Client: What surface of the target does the binder cover?

Consultant: A mostly helical face of a PIN domain protein from Treponema primitia, where hydrophobic side chains and a tyrosine-bearing loop lie among charged residues. All structures here are computed, and every verdict on binding is a prediction drawn from the modeled interface.

Client: The target sequence is: MEKVFIDSDIILDVLLYRDPFALPAAELFELGSNSNVQLFTTPVVLANVFYMLRKSFGNDKAKTKLYELRSIIHIVPINEKTVDSGLSSKFSDFEDSLQYFAAKENKITILVTRNTKDYPIKDMAVQTAEEYIKSRTDGTDG

The starting minibinder, our first working design, is: SDEARERAAKLLDAFLANSSDFPEDIVEKIRELFAKYGRNFALALIIVNAIDKLLAKDDEDAEEKVKEFLEKMLEKFEEKYEEEEE

The predicted pose of the binder on its target:
């Protein structure tokens, strides 16, 4: 079962309905919900998602949406090692470095994001949700 | 899959339970979409979250915008999937 890391934009594309990105991101969540893939993110991503959801929906509905999301995603930790790795890295965005190192520390080799340029890395497959979904339907003979 | 269909049904039930203010014609359109495309948890996510976003704007015409969205989604899904009725 493939392990796939998702960032804040993928989650927000669904939960804030951001067209035209929402549908491929929702298709990825469907793969996670039926155990075809394992979806992962970090507490930092969830905090950012909550902040954005609260602005649109208020505190109670934002918590409800995160609670439901947790039924289909797994959380990987961010600890001192993760932070120190991010601080030592050349990532231009420190938050992106935390996502990368959390994924790497948990042996996740596929990272799905809306802006693949945010992760200029070579040791993971960095894809958009649309690219990932297409690669599963077009790729192997299954 | 059966799991995806079950999750979609639970999502719809929870959504409708929390939205007692919906006019009956909106509820019927939501149920029609789920009956035709019930295997699609992705479509359930899109519908629920798009409706929530439209209602969150607190516009006086939010209910009409929801109806327009549902009609467009019905057309889009029929074109994309060429639904075959059984």
């Amino acid at each position: 079962m493939e392990k796939v890391f998702i960032d804040s934009d993928i989650i927000l594309d669904v939960l804030l309905y951001r067209d035209p990105f929402a549908l491929p991101a929702a298709e990825l969540f469907e793969l996670g919900s039926n155990s075809n893939v394992q979806l992962f993110t970090t507490p930092v991503v969830l905090a950012n998602v909550f902040y954005m959801l609260r602005k649109s929906f208020g505190n109670d509905k934002a918590k409800t949406k995160l609670y439901e999301l947790r039924s289909i995603i797994h959380i990987v930790p961010i600890n001192e090692k993760t932070v120190d790795s991010g601080l030592s890295s050349k990532f231009s965005d420190f938050e992106d470095s935390l996502q990368y190192f959390a994924a790497k520390e948990n042996k996740i080799t596929i990272l799905v994001t809306r802006n693949t340029k945010d992760y200029p890395i070579k040791d993971m497959a960095v894809q958009t949700a649309e690219e990932y979904i297409k690669s599963r339907t077009d790729g192997t003979d299954g | 899959s059966d799991e995806a269909r079950e999750r979609a049904a639970k999502l719809l039930d929870a959504f409708l339970a929390n939205s007692s203010d919906f006019p009956e014609d909106i509820v019927e359109k939501i149920r029609e979409l789920f009956a035709k495309y019930g295997r699609n948890f992705a479509l359930a996510l899109i519908i629920v979250n798009a409706i929530d976003k439209l209602l969150a704007k607190d516009d006086e015409d939010a209910e009409e915008k929801v109806k327009e969205f549902l009609e467009k989604m019905l057309e889009k899904f029929e074109e994309k999937y060429e639904e075959e009725e059984e």

What do Leu43→Ile, Leu45→Ala and Lys53→Ile do in the binder's third helix? Leu43 grazes the target's Leu23, Leu45 rests against its Val14 and Phe29, and Lys53 hydrogen-bonds to its Leu16 backbone.

Consultant: Computed binding goes down sharply, and no reliable complex emerges. Lost hydrophobic bulk and a lost hydrogen bond could both contribute.

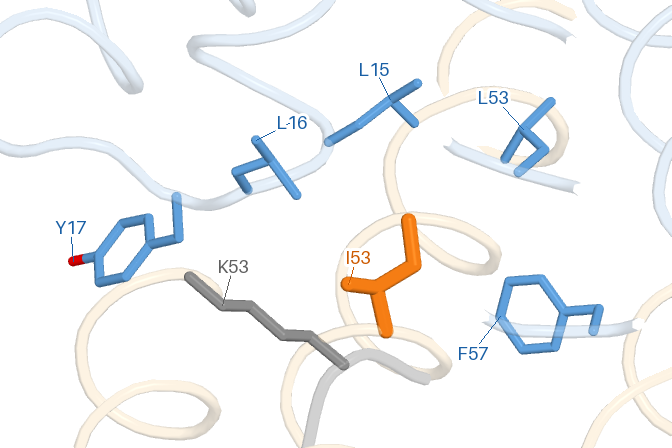
Lys53→Ile near the target's Leu16, Tyr17 and Phe57, with the old side chain gray, the new one orange and target residues blue. Dashes in these pictures mark polar contacts in a single prediction; the text goes by what most predictions agree on, which may be fewer bonds.

Client: Next come Arg7→Gly and Asp52→Ser. Arg7 hydrogen-bonds to the target's Ser33 backbone, while Asp52 touches its Phe57 and forms salt bridges with its Lys61 and Lys65.

Consultant: Predicted affinity decreases greatly, and the binder's placement becomes uncertain. Serine cannot balance the lysines' charge, and glycine may loosen the first helix.

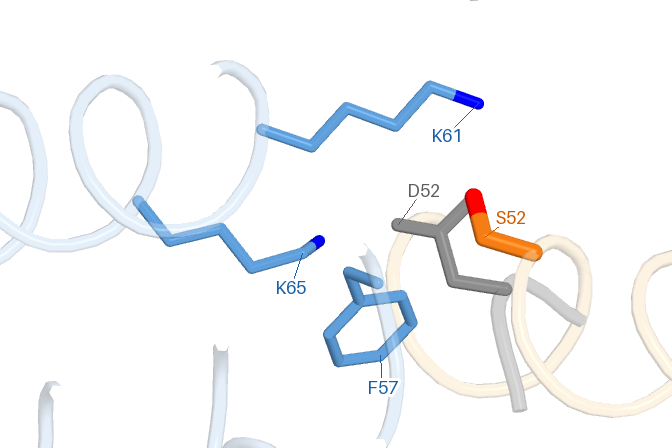
Asp52→Ser beside the target's Phe57, Lys61 and Lys65.

Client: What about Asn18→Leu, Asn40→Gly, Leu43→Glu and Asn49→Ala? Asn18 has no lasting contact, Asn40 and Leu43 brush the target's Glu30 and Leu23 respectively, and Asn49 touches its Leu15 and hydrogen-bonds to its Lys65.

Consultant: This design is predicted to weaken binding. Leu18 reaches the target's Thr64, but Ala49 loses the hydrogen bond and Glu43 brings negative charge near the target's Glu30. Either could outweigh the gain.

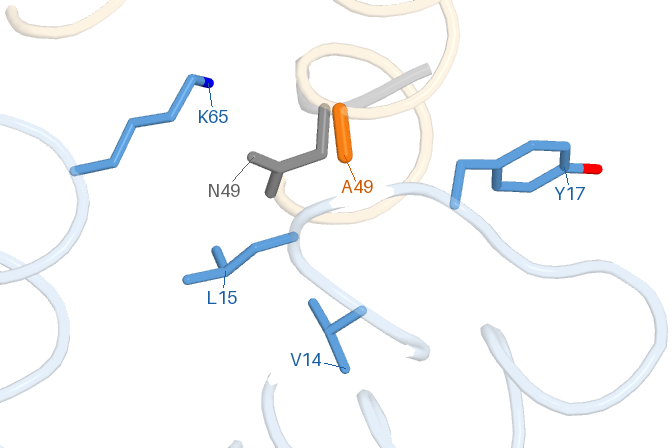
Asn49→Ala among the target's Val14, Leu15, Tyr17 and Lys65.

Client: And Asn49→Asp, Asp52→Pro and Phe69→Ile? The first two residues engage the target's Lys65, and Phe69 lies against its Tyr17.

Consultant: They are expected to reduce affinity severely, with no dependable binding arrangement. Proline removes the salt bridges and probably distorts the helix, though the other replacements may share the blame.

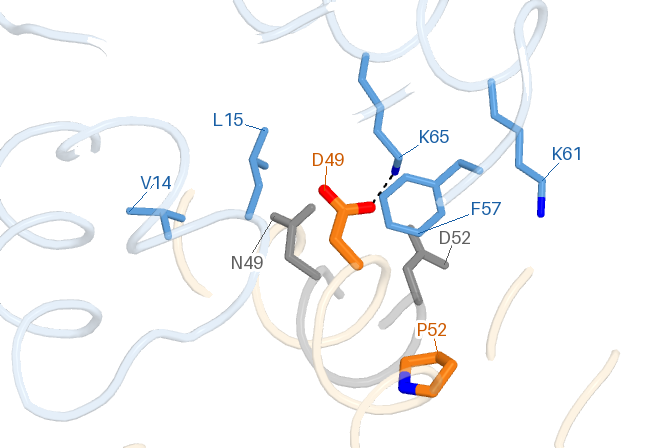
Asn49→Asp and Asp52→Pro near the target's Leu15, Phe57, Lys61 and Lys65.

Client: Suppose we combine Asn40→Lys, Phe41→Tyr, Asn49→Ser and Asp52→Tyr. Asn40 and Phe41 sit by the target's Glu30, Phe41 also meets its Ser33, and the other two hold its Lys65.

Consultant: Computed binding drops steeply, and the complex is too uncertain to read contacts from. Changing both partners of that lysine is a plausible cause.

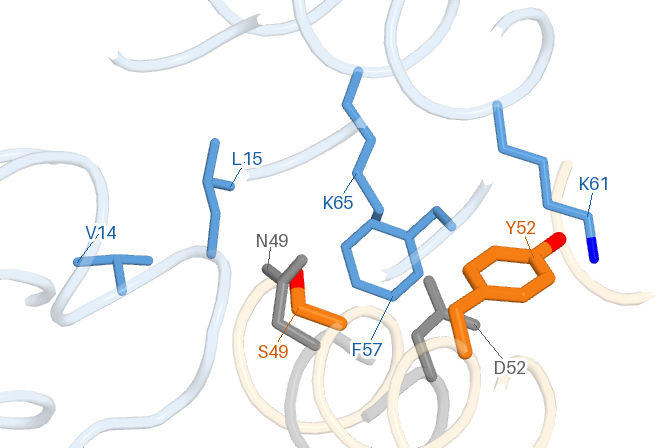
Asp52→Tyr and Asn49→Ser facing the target's Leu15, Phe57, Lys61 and Lys65.

Client: How do Ala4→Ser and Met73→Leu fare? Ala4 skims the target's Glu30 and Asn34, and Met73 has no consistent partner.

Consultant: Predicted affinity increases, and this becomes the working design. Ser4 hydrogen-bonds to the target's Glu30, while Leu73 makes no regular contact. The hydroxyl is the visible explanation, although leucine might help the binder's fold.

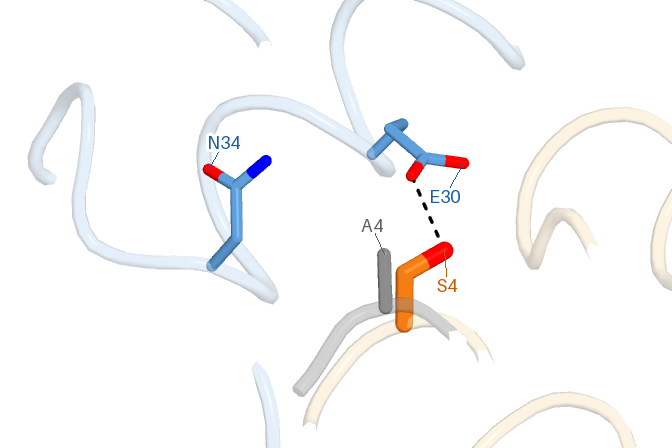
Ala4→Ser next to the target's Glu30 and Asn34.

Client: On that background, what of Leu45→Met and Lys53→Ile? Leu45 contacts the target's Val14 and Phe29, and Lys53 bonds to its Leu16 backbone.

Consultant: Computed binding goes down. Met45 keeps Val14 but loses Phe29, and Ile53 trades the hydrogen bond for nonpolar contact with the target's Leu16 and Phe57. Hydrophobicity alone seems insufficient here.

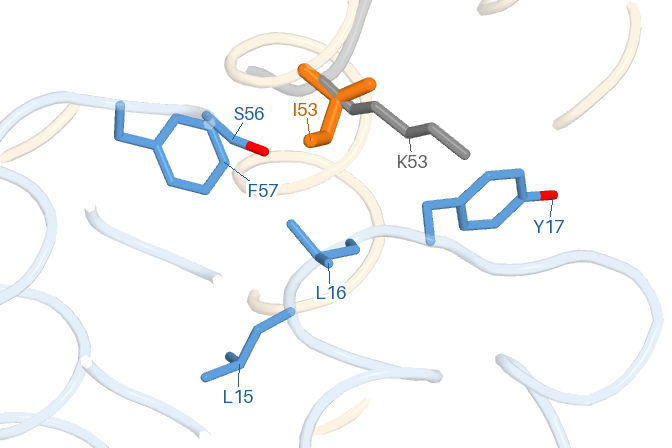
Lys53→Ile by the target's Leu16, Tyr17, Ser56 and Phe57.

Client: Then Ala42→Leu, Lys76→Ala and Tyr81→Lys? Ala42 nestles against the target's Ala26, Glu27 and Glu30, Lys76 pairs with its Asp19, and Tyr81 lightly touches its Leu23 and Glu27.

Consultant: These are expected to reduce affinity. Leu42 gains no new partners, and positions 76 and 81 disengage. Despite some gains elsewhere, the lost salt bridge may be costly, and leucine may push the helix outward, since binder Ile46 leaves the target's Ala22.

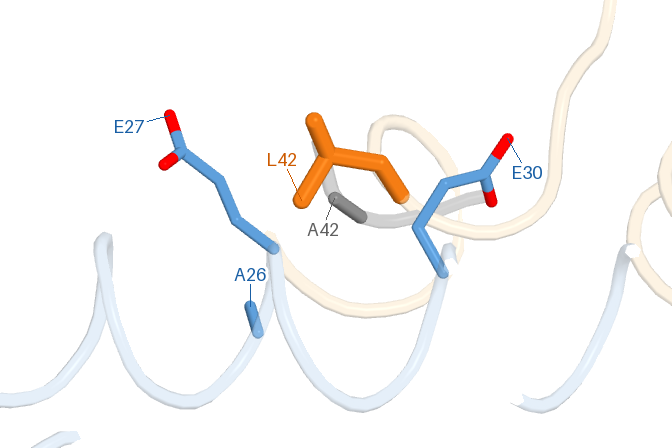
Ala42→Leu against the target's Ala26, Glu27 and Glu30.

Client: What happens with Ala42→Trp, Asn49→Val and Ala50→Leu? Ala42 faces the target's Ala26, Asn49 bonds to its Lys65, and Ala50 touches its Tyr17.

Consultant: Predicted affinity falls a long way, leaving no trustworthy fit. Two bulky side chains probably crowd a close interface, and valine's side chain cannot hydrogen-bond.

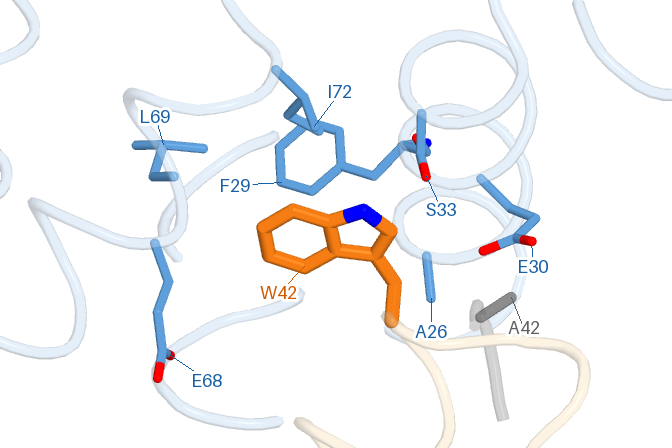
Ala42→Trp with the target's Ala26, Phe29, Glu30 and Ile72.

Client: Now Asn40→Gly, Ala42→Gly and Glu84→Arg. Asn40 and Ala42 both contact the target's Glu30, Ala42 also meets its Ala26 and Glu27, and Glu84 has no stable partner.

Consultant: The set is predicted to strengthen binding, so the working design takes all three. Gly42 keeps just a backbone hydrogen bond to Glu30, Gly40 hardly reaches it, and Arg84 has no fixed contact. Binder Ile46 gains the target's Val14 and the binder's N-terminus engages, though Lys80 loses a salt bridge to the target's Glu27. Less bulk may let the helix settle closer, and arginine may suit the acidic surroundings.

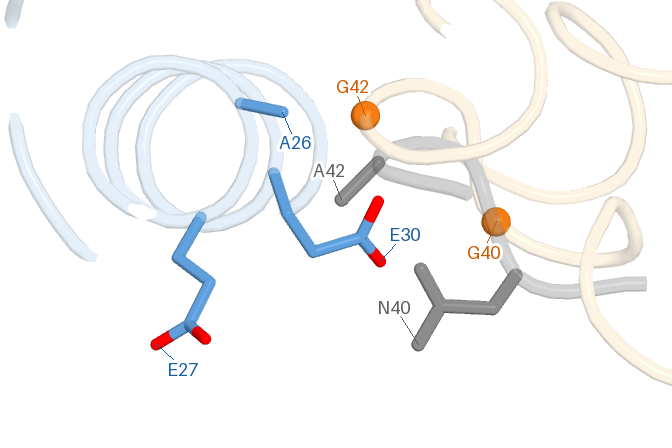
Ala42→Gly and Asn40→Gly alongside the target's Ala26, Glu27 and Glu30.

Client: How about Asn49→Ala, Ala50→Val and Tyr81→Gln? Asn49 bonds to the target's Lys65, Ala50 meets its Tyr17, and Tyr81 now hydrogen-bonds to its Glu27.

Consultant: Computed binding goes down heavily. Ala49 and Val50 still touch the target's Leu15 and Tyr17 respectively, but both hydrogen bonds vanish, and binder Ala56 leaves the target's Phe57. The missing polar links are the likely cause.

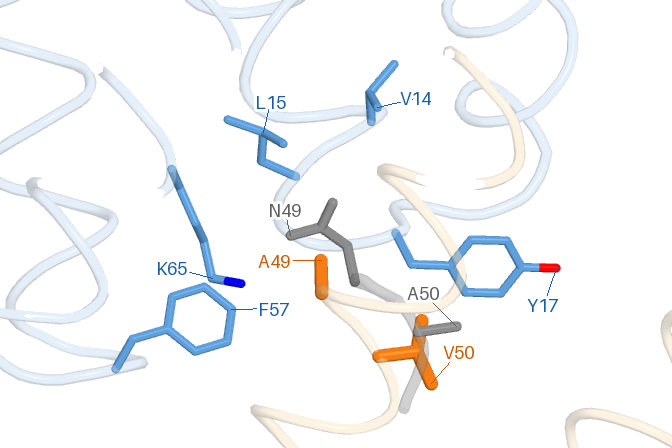
Asn49→Ala and Ala50→Val near the target's Leu15, Tyr17, Phe57 and Lys65.

Client: And Ala50→Val with Arg5→Ala and Leu11→Val? Ala50 adjoins the target's Tyr17, Arg5 makes no persistent contact, and Leu11 leans on its Glu68.

Consultant: Predicted affinity is about unchanged, so the working design stands. Both valines keep their predecessors' partners, suggesting that valine at 50 does not by itself explain the previous drop.

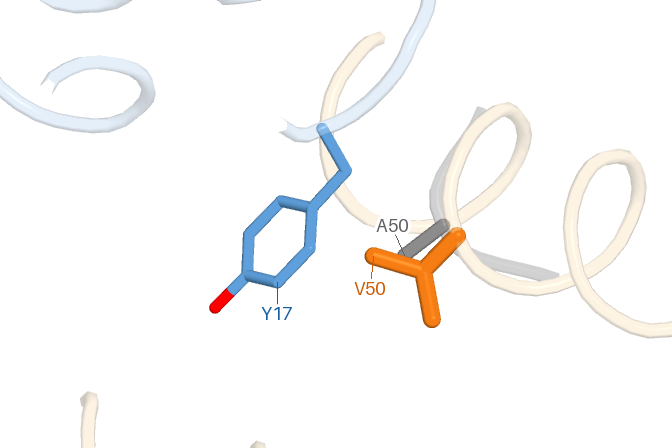
Ala50→Val beside the target's Tyr17.

Client: Consider Leu11→Ala, Gly40→Ile, Phe41→Leu and Asp52→Glu. Leu11 touches the target's Glu68, Gly40 skirts its Glu30, Phe41 lies against its Ser33 and Ile72, and Asp52 bridges its two lysines.

Consultant: This is expected to reduce affinity greatly, and no convincing complex forms. Removing the aromatic ring or stiffening the loop at 40 could be responsible, as could lengthening the acid at 52.

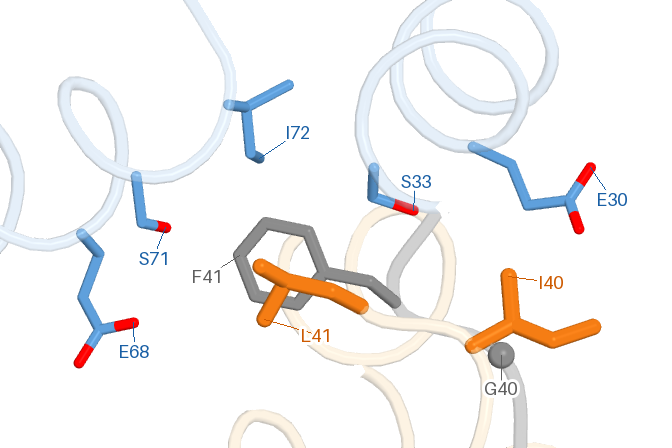
Phe41→Leu and Gly40→Ile around the target's Glu30, Ser33, Glu68 and Ile72.

Client: What if Asp52→Glu comes with Ser4→Gln and Ala50→Leu? Asp52 pairs with the target's lysines, Ser4 bonds to its Glu30, and Ala50 contacts its Tyr17.

Consultant: Computed binding plunges, and the binder finds no well-defined position. All three side chains grow, so crowding is plausible, and keeping the negative charge is not enough in this combination.

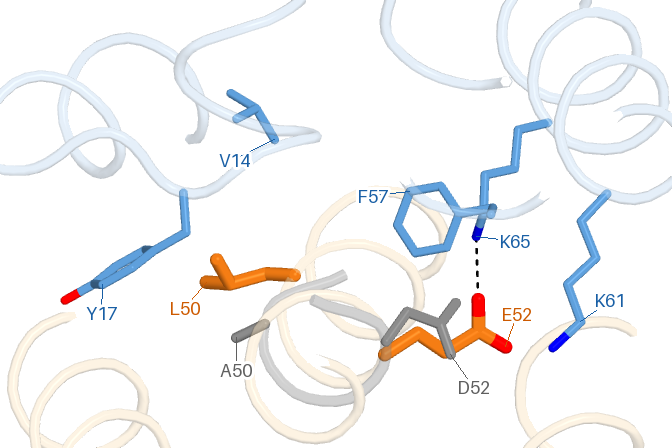
Asp52→Glu and Ala50→Leu near the target's Tyr17, Phe57, Lys61 and Lys65.

Client: Next are Leu11→Val, Ala14→Asn, Ile46→Val and Leu74→Glu. Leu11 meets the target's Glu68, Ile46 spans its Val14, Tyr17, Ala22, Leu23 and Ala26, and the other two lack regular contacts.

Consultant: They are expected to enhance affinity and enter the working design. Asn14 touches the target's Thr64 and hydrogen-bonds to its Glu68, which Val11 still contacts. Val46 retains only Tyr17 and Leu23, and Glu74 stays unengaged. Binder Ser4 and Arg7 add hydrogen bonds to the target's Ser33 and Ser71 respectively. A better-attached first helix may explain the gain, though no replacement is isolated.

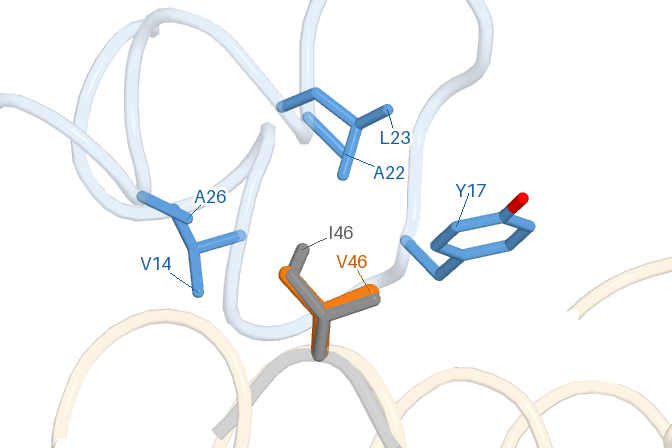
Ile46→Val among the target's Val14, Tyr17, Ala22, Leu23 and Ala26.

Client: And just Asn49→Ala with Ala50→Val? Asn49 touches the target's Leu15 and bonds to its Lys65, and Ala50 sits on its Tyr17.

Consultant: The pair is predicted to weaken binding substantially. Ala49 keeps Leu15 but releases Lys65, Val50 keeps Tyr17, and binder Ala56 again leaves the target's Phe57. Since Val50 is tolerated in an earlier design, losing Asn49 is the likelier cause.

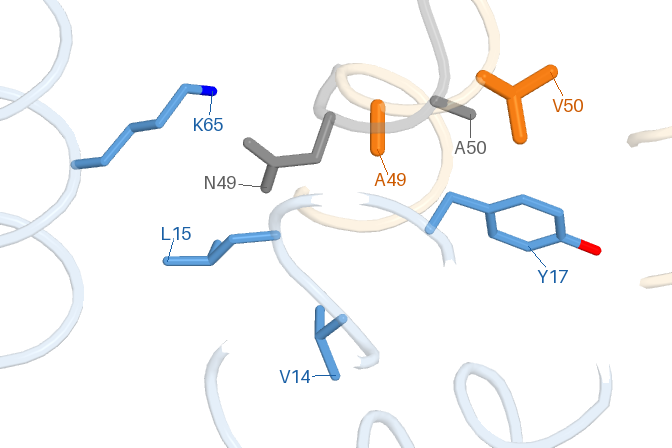
Asn49→Ala and Ala50→Val with the target's Val14, Leu15, Tyr17 and Lys65.

Client: Which design is best overall?

Consultant: The working design carrying Ala4→Ser, Leu11→Val, Ala14→Asn, Asn40→Gly, Ala42→Gly, Ile46→Val, Met73→Leu, Leu74→Glu and Glu84→Arg. Its modeled interface is confident, and its predicted affinity is far above the starting design's.

Its sequence is: SDESRERAAKVLDNFLANSSDFPEDIVEKIRELFAKYGRGFGLALVIVNAIDKLLAKDDEDAEEKVKEFLEKLEEKFEEKYEEREE

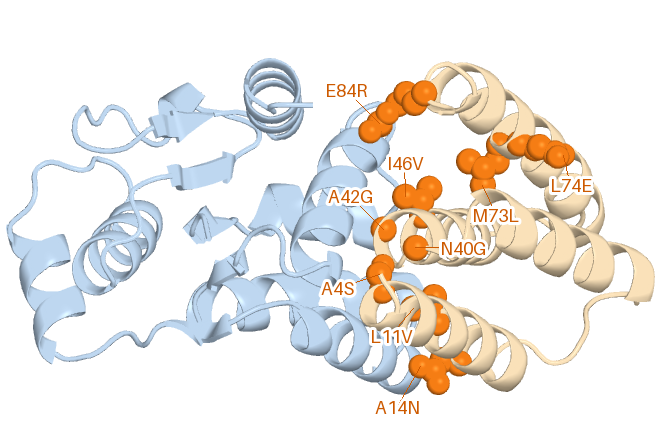
The final complex, with the target pale blue, the binder pale orange and side chains that differ from the start as orange spheres.

Client: So what does this target want from a binder?

Consultant: The predictions favor a close-fitting third helix, with Asn49 and Asp52 holding the target's Lys65, Asp52 also pairing with its Lys61, and Lys53 bonding to its backbone near Tyr17. They favor an aromatic ring at binder position 41, leucine at 45, a branched hydrophobic residue at 46, and small residues at 42 and 50.

Around that core, binder Ser4, Arg7 and Asn14 supply hydrogen bonds, Phe69 and Leu73 cover the target's Tyr17, and Lys76 and Arg84 end up paired with its Asp19 and Glu27 respectively. Although these lessons come from combined replacements, the predictions argue against bulk at 42 or 50, an acid near the target's Glu30, and above all disturbing Asn49 or Asp52.